# A nanobody against a DUF5615 family PIN-like protein

The site on this DUF5615 family PIN-like protein joins an exposed loop to the side of a helix. A binder must satisfy the loop's polar backbone and hydroxyl groups, in competition with water, while covering the aromatic and aliphatic side chains beside them. The effects described here come from structure prediction and may not reflect real binding.

Target sequence: MVRFLVDANLPKYFSFWSSDEYLHVSDLGTDLLDSQTWTYAKNNQLTIISKDSDFSARIINKEPPPKVIHVKIGNMKIGELYDFIGKRWEEILEMNTKCKLVKAYSDKILGVD

Starting nanobody: EVQLLESGGGLVQPGGSLRLSCAASGRTSSIYSMGWFRQAPGKGREFVATIDLNRGGAYYGDSVKGRFTISRDNSKNTAYLQMNSLRAEDTAVYYCAAGTNPYFVSPDEEEYDYWGQGTQVTVSS

The predicted pose of the binder on its target:
């Protein structure tokens, strides 16, 4: 059952989101606008995973769905992303159950509700 | 330094089922994905399925989605391809492949470093 929508600024075939729970925006079409991504996630009650601040800004004055996981770790090589997600993903997901927005930094995880 | 051995190919009637196995040996701790590709006579090699050995996530080619299931048994270093509702167009040599990249589980054959010799699957009445 799909739970997450991974934005285009994150790699599609990344091993952490290779399961049936994840859908990448490229599976929906080429060059989707942020508004189209938002609408799809809302209609399907998904959490958007993105490096883009646009979704985190959008959720501030809105109610879920969707929820947002904002990956705020700057430009990382794929191995650094893998290590970061491997260390923090359970914590991020746990906070996502409680908060409409999770901001994931290299040194901290912040929940906003 | 990883060897892949396919088994389970053979002749089957349309609508039938087969289960392919691919046993990995050697430095199996270095592989992170296993998958299947196939090549029919006169055609290029086509992606069939792949699986993340650690997380179990899988991708399927469009022509087999819903009919084939890939799985793995890490205790035996073996991947399986359960092929159901077989059709004449599934006739091909099926190749097992293993990838060493821990970060990706991909349908692109360039991501796979080790290959088996292939096993023939023939779907014919």
């Amino acid at each position: 059952m799909v739970r997450f929508l991974v934005d285009a600024n994150l790699p599609k075939y990344f091993s952490f989101w290779s399961s049936d729970e994840y859908l990448h925006v490229s599976d929906l079409g080429t060059d989707l606008l942020d508004s189209q991504t938002w609408t799809y996630a809302k209609n399907n009650q998904l959490t958007i995973i993105s490096k883009d601040s646009d979704f985190s800004a959008r959720i501030i004055n809105k109610e879920p769905p969707p929820k947002v996981i904002h990956v705020k770790i700057g430009n990382m090589k794929i191995g650094e992303l893998y290590d970061f997600i491997g260390k923090r993903w359970e914590e991020i997901l746990e906070m996502n159950t409680k908060c409409k927005l999770v901001k994931a930094y290299s040194d901290k995880i912040l929940g906003v509700d | 330094e990883v060897q892949l051995l396919e088994s389970g190919g053979g002749l089957v009637q349309p609508g039938g089922s087969l289960r392919l196995s691919c046993a990995a040996s050697g430095r199996t701790s270095s592989i992170y994905s296993m998958g299947w590709f196939r090549q029919a006579p006169g055609k290029g090699r086509e992606f069939v399925a792949t699986i993340d050995l650690n997380r179990g996530g899988a991708y399927y080619g469009d022509s087999v989605k819903g009919r084939f299931t890939i799985s793995r048994d890490n205790s035996k270093n073996t991947a399986y391809l359960q092929m159901n509702s077989l059709r004449a167009e599934d006739t091909a040599v099926y190749y097992c492949a293993a990838g060493t990249n821990p970060y990706f589980v991909s349908p692109d054959e360039e991501e796979y470093d080790y290959w088996g010799q292939g096993t023939q699957v023939t779907v014919s009445s």

Numbering runs sequentially along each chain, without an antibody scheme. Initially, the nanobody's CDR3 runs along target Y13 to S15 and reaches the helix bearing target I78, G79 and Y82. Its CDR2 meets the same site through R55 and Y59.

## S106R + E109A

Of the starting design and this candidate, the better predicted binder is the candidate. In CDR3, R106 lies against target Y13 as serine did, and position 109 has no persistent contact before or after. Binder R55 loses its hydrogen bond to target Y82. These contacts do not explain the gain, though the more positive charge may contribute. Both mutations are carried forward.

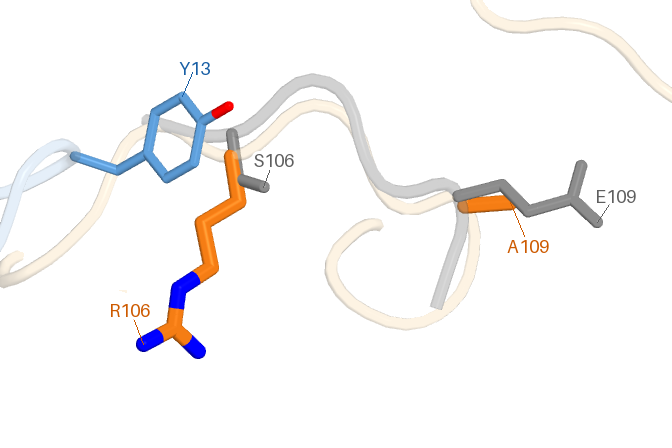
S106R + E109A beside target Y13, with old side chains gray, new ones orange and target residues blue. Only one of the repeated predictions is pictured each time, with dashes for its possible hydrogen bonds; the discussion ignores those that don't recur across predictions.

## R55Y + F104V

This pair is a large predicted loss for binding. Binder R55 normally hydrogen-bonds to target S15 and touches F16, while binder F104 covers target P11, Y13, F14 and I78. The candidate has no reliable placement, and either the missing guanidinium or valine's smaller surface could be responsible.

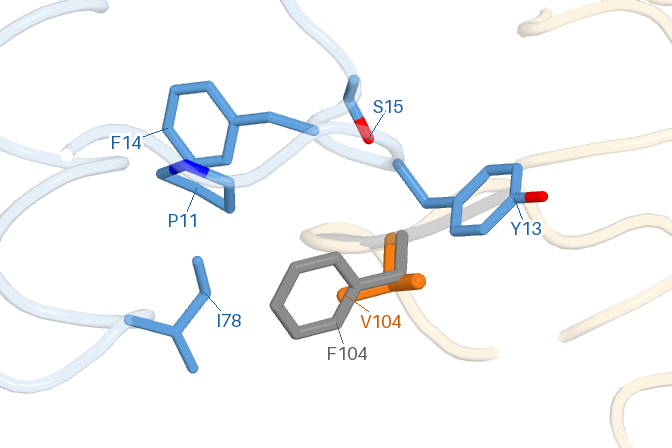
F104V with target P11, Y13, F14, S15 and I78.

## R55F + G57Y

When these CDR2 mutations are modeled, the complex is strongly destabilized, and its geometry becomes uncertain. Phenylalanine cannot supply arginine's side-chain hydrogen bond to target S15. Tyrosine also adds bulk where glycine only grazes target S18 and S19.

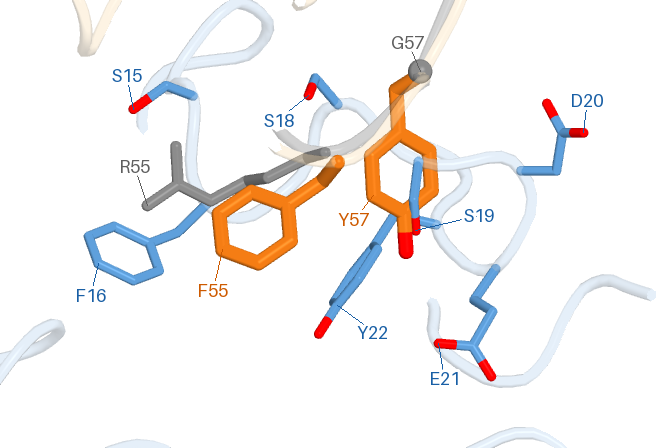
R55F + G57Y laid onto the earlier pose, with target S15, F16 and S18 to Y22.

## P102M

Between the best design so far and the P102M candidate, the prediction favors the candidate. This CDR3 position keeps its backbone hydrogen bond to target S15, and methionine now reaches target Y82. A flexible thioether suits an aromatic surface, which plausibly explains part of the gain. Binder A58 also forms a backbone hydrogen bond with target D20, while binder Y59 and V105 gain contact with target S19 and S18, respectively. M102 is kept.

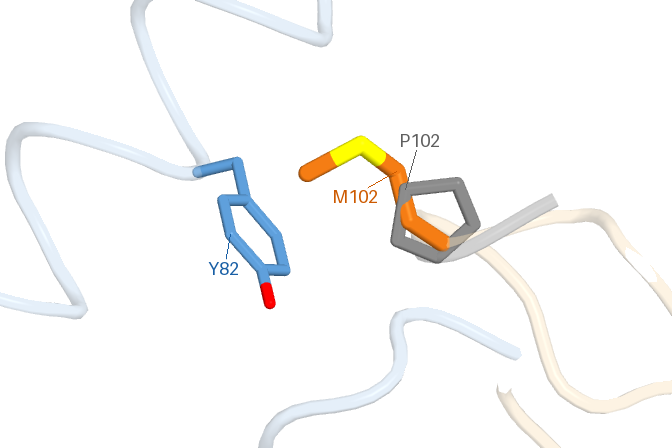
P102M beside target Y82.

## R55Y + P107V

This combination is expected to be a major loss for binding. It replaces the CDR2 arginine, here hydrogen-bonded to target S15 and Y82, and the CDR3 proline that rests on target Y13. No dependable complex emerges, so the two effects cannot be separated.

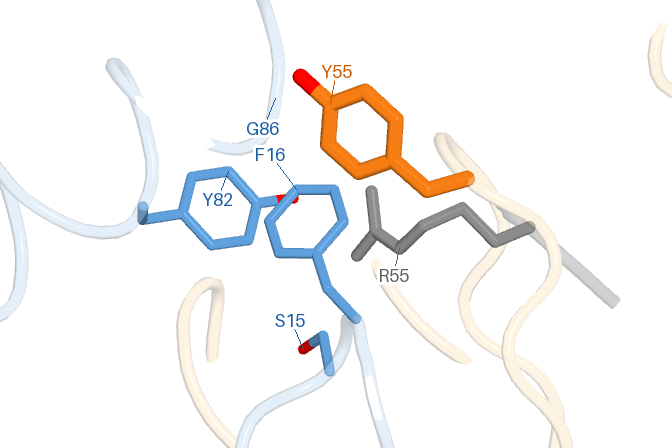
R55Y with target S15, F16, Y82 and G86.

## D52Q + Y59T + F104L

With these mutations, the modeled complex is destabilized. In CDR2, Q52 presses against target S15, which aspartate only brushes, and T59 retains target S18 and S19 but loses Y13. In CDR3, L104 keeps target Y13 and I78 but gives up P11 and F14. Reduced nonpolar coverage may outweigh the additions, which include a backbone hydrogen bond from binder Y103 to target S15.

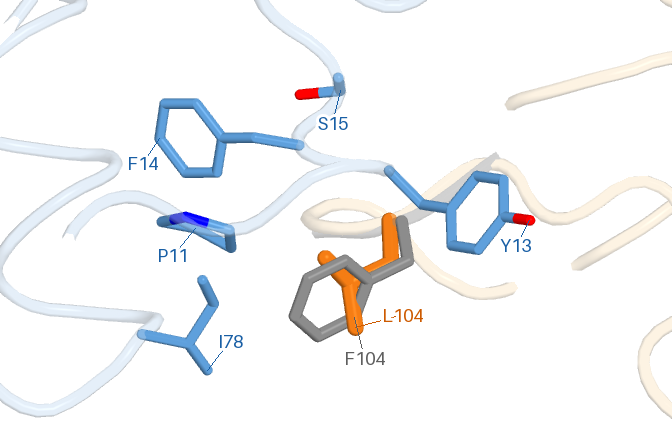
F104L with target P11, Y13, F14, S15 and I78.

## Y103V + F104I

The best design so far is a far better predicted binder than this candidate. Binder Y103 ordinarily spans target I78, G79 and Y82 while pairing its backbone with target S15, and binder F104 covers the adjoining patch. Short, beta-branched side chains probably cannot replace both rings, and the model finds no convincing arrangement.

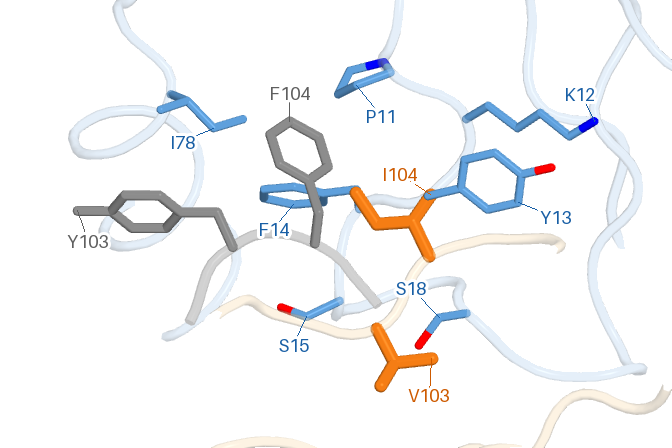
Y103V + F104I laid onto the earlier pose, with target P11 to S15, S18 and I78.

## D52Y + F104L

These mutations amount to a large computed loss for binding, with no trustworthy docking geometry. Tyrosine may crowd target S15 and S18, which aspartate scarcely reaches. Leucine meanwhile offers less surface than phenylalanine to the patch around target F14.

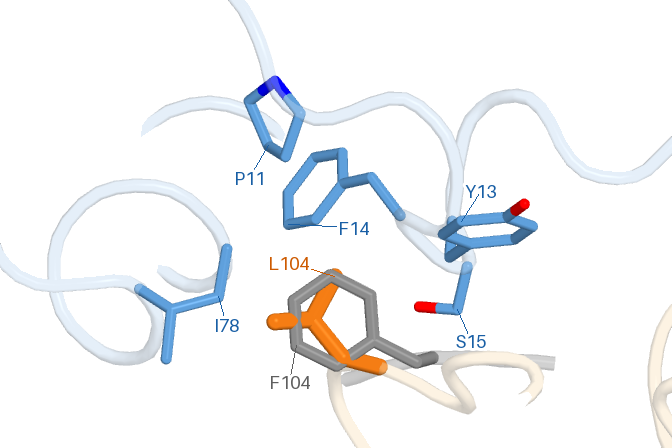
F104L with target P11, Y13, F14, S15 and I78.

## Y103R + P107L

Modeling this pair strongly destabilizes the complex and leaves its arrangement unresolved. Arginine brings a charge to the largely nonpolar helix surface that binder Y103 covers, and leucine replaces the rigid ring against target Y13. Either could disrupt CDR3.

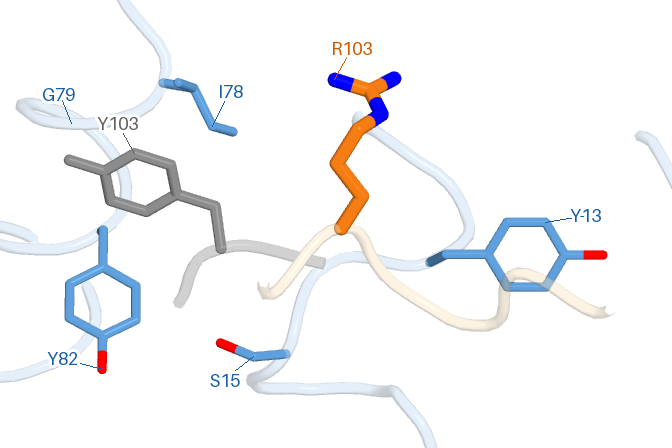
Y103R laid onto the earlier pose, with target Y13, S15, I78, G79 and Y82.

## D52H

Of the best design so far and the D52H candidate, the former is expected to bind better. Histidine makes fuller contact with target S15 than aspartate does, but gains no hydrogen bond to the target. Its ring may crowd a polar spot, or the lost carboxylate may help organize CDR2.

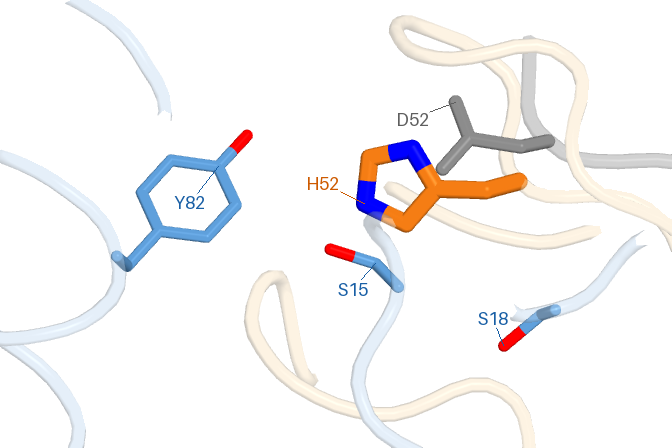
D52H with target S15, S18 and Y82.

## P107L

P107L is a large predicted loss for binding. Leucine still touches target Y13, but the interface shifts. Binder D52 gains a hydrogen bond to target S18, and binder R55 leans on target S15. The backbone bond between binder A58 and target D20 disappears, as do the contacts of binder Y59 with target S19 and binder V105 with target S15. Proline's restricted backbone therefore seems to matter beyond its own contact.

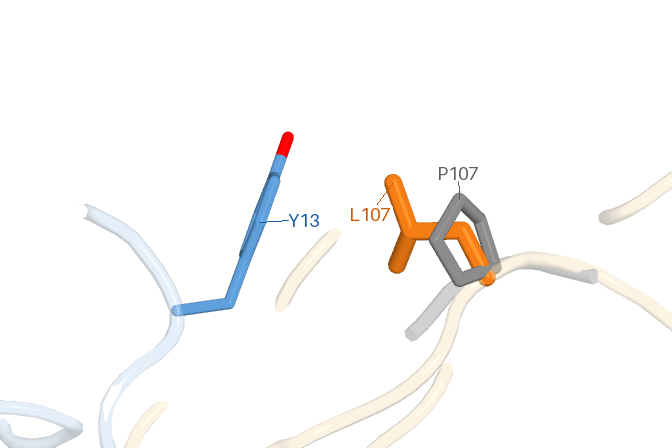
P107L beside target Y13, with the old binder laid onto the new pose.

## F104Y

When F104Y is modeled, the stability of the complex is essentially unaffected. Tyrosine retains target Y13, F14 and I78 but loses P11. The aromatic ring appears to do the work, with no evident benefit from the hydroxyl. F104 stays.

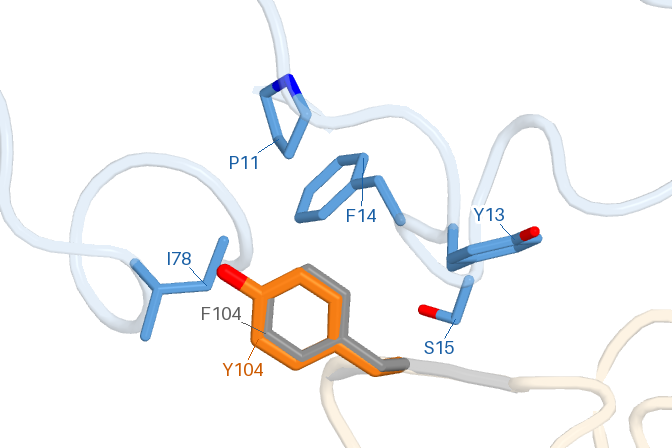
F104Y with target P11, Y13, F14, S15 and I78.

## Y59K + D108N + E110A

Compared with the best design so far, this candidate is the better predicted binder. In CDR2, K59 trades tyrosine's contacts with target Y13, S18 and S19 for a salt bridge to target D20. The backbone of framework residue Y60 also hydrogen-bonds to that aspartate, and binder R55 adds contact with target S15. CDR3 positions 108 and 110 make no lasting contact in either form. The salt bridge is an attractive explanation, but removing these two acids may also help. All three mutations are carried forward.

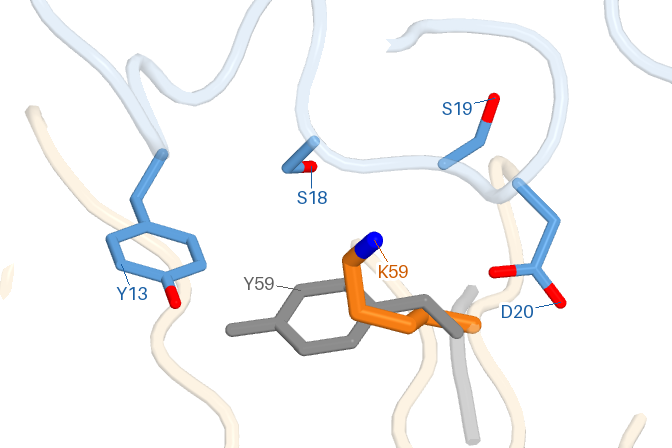
Y59K with target Y13, S18, S19 and D20.

## G57I + Y103L + R106G

This set is a severe loss for predicted binding, leaving the nanobody without a credible position. Isoleucine adds bulk near target S19, leucine removes the ring over the target helix, and glycine removes the side chain against target Y13. Their individual costs remain unknown.

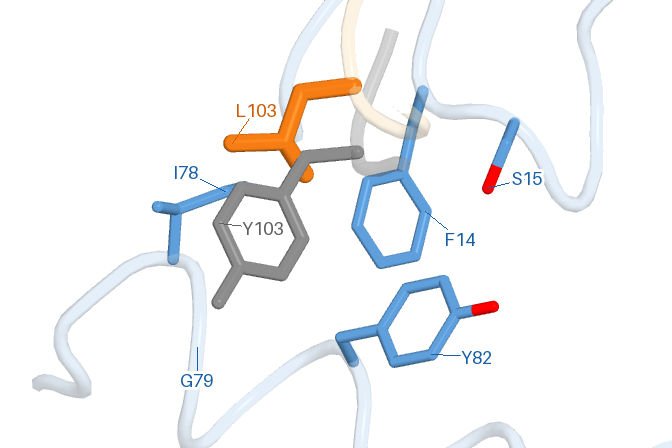
Y103L laid onto the earlier pose, with target F14, S15, I78, G79 and Y82.

## R55G + P107I

In the model, this pair greatly destabilizes the complex. G55 loses arginine's hold on target S15 and F16, and I107 no longer stays against target Y13. A new hydrogen bond from binder N54 to target Y82 apparently cannot compensate.

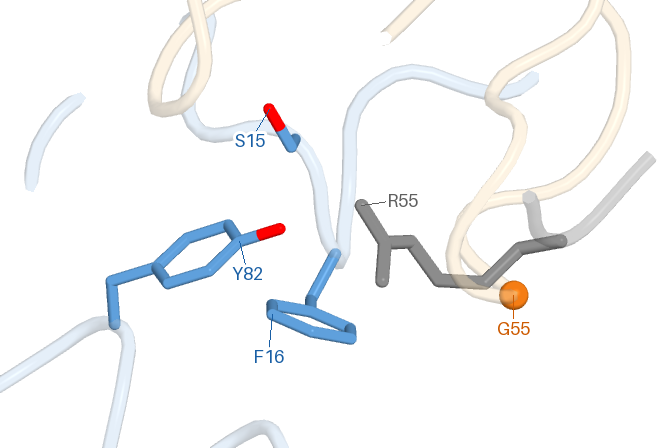
R55G with target S15, F16 and Y82.

## D52R

Of the best design so far and the D52R candidate, the former is by far the better predicted binder. The variant cannot be placed with confidence. A long cation replaces a small acid at the edge of target S15 and S18, close to binder R55, so crowding and charge repulsion are both plausible.

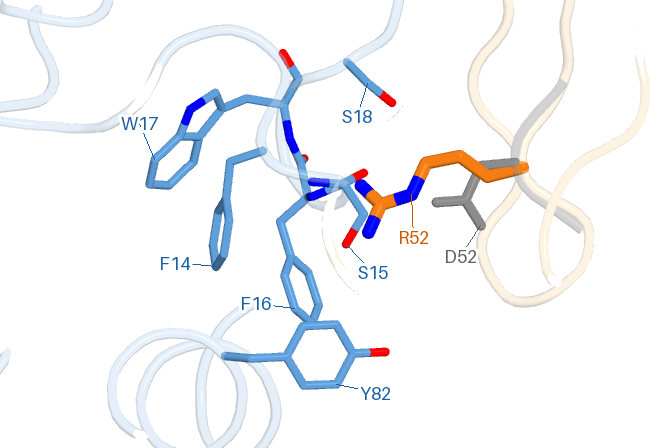
D52R laid onto the earlier pose, with target F14 to S18 and Y82.

## The final design

The best design overall combines Y59K + P102M + S106R + D108N + E109A + E110A. It is predicted to bind far better than the start, with a confidently modeled interface.

Final sequence: EVQLLESGGGLVQPGGSLRLSCAASGRTSSIYSMGWFRQAPGKGREFVATIDLNRGGAKYGDSVKGRFTISRDNSKNTAYLQMNSLRAEDTAVYYCAAGTNMYFVRPNAAEYDYWGQGTQVTVSS

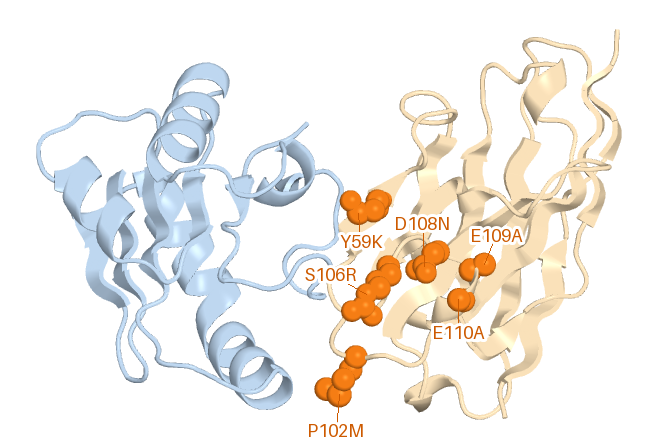
The final complex, with the target pale blue, the binder pale orange and the side chains that differ from the start as orange spheres.

## What this target asks of a binder

The predictions favor a CDR3 that pairs its backbone with target Y13 and S15, through binder V105 and Y103, and covers the nearby nonpolar surface. That means methionine at 102 against target Y82, tyrosine at 103 over the helix, and phenylalanine or tyrosine at 104 against target Y13, F14 and I78. Proline at 107 is favored beside target Y13, probably for its rigidity.

In CDR2, the predictions favor arginine at 55 for target S15 and F16, and lysine at 59 for target D20, supported by the backbones of binder A58 and Y60. Arginine at 106 and neutral residues at 108 to 110 accompany gains, though none is tested alone.

The clearest changes to avoid are larger residues in place of binder D52 and the loss of binder P107. Replacing binder R55, enlarging G57 or removing the rings at 103 and 104 also fares poorly, although that evidence comes only from combined mutations.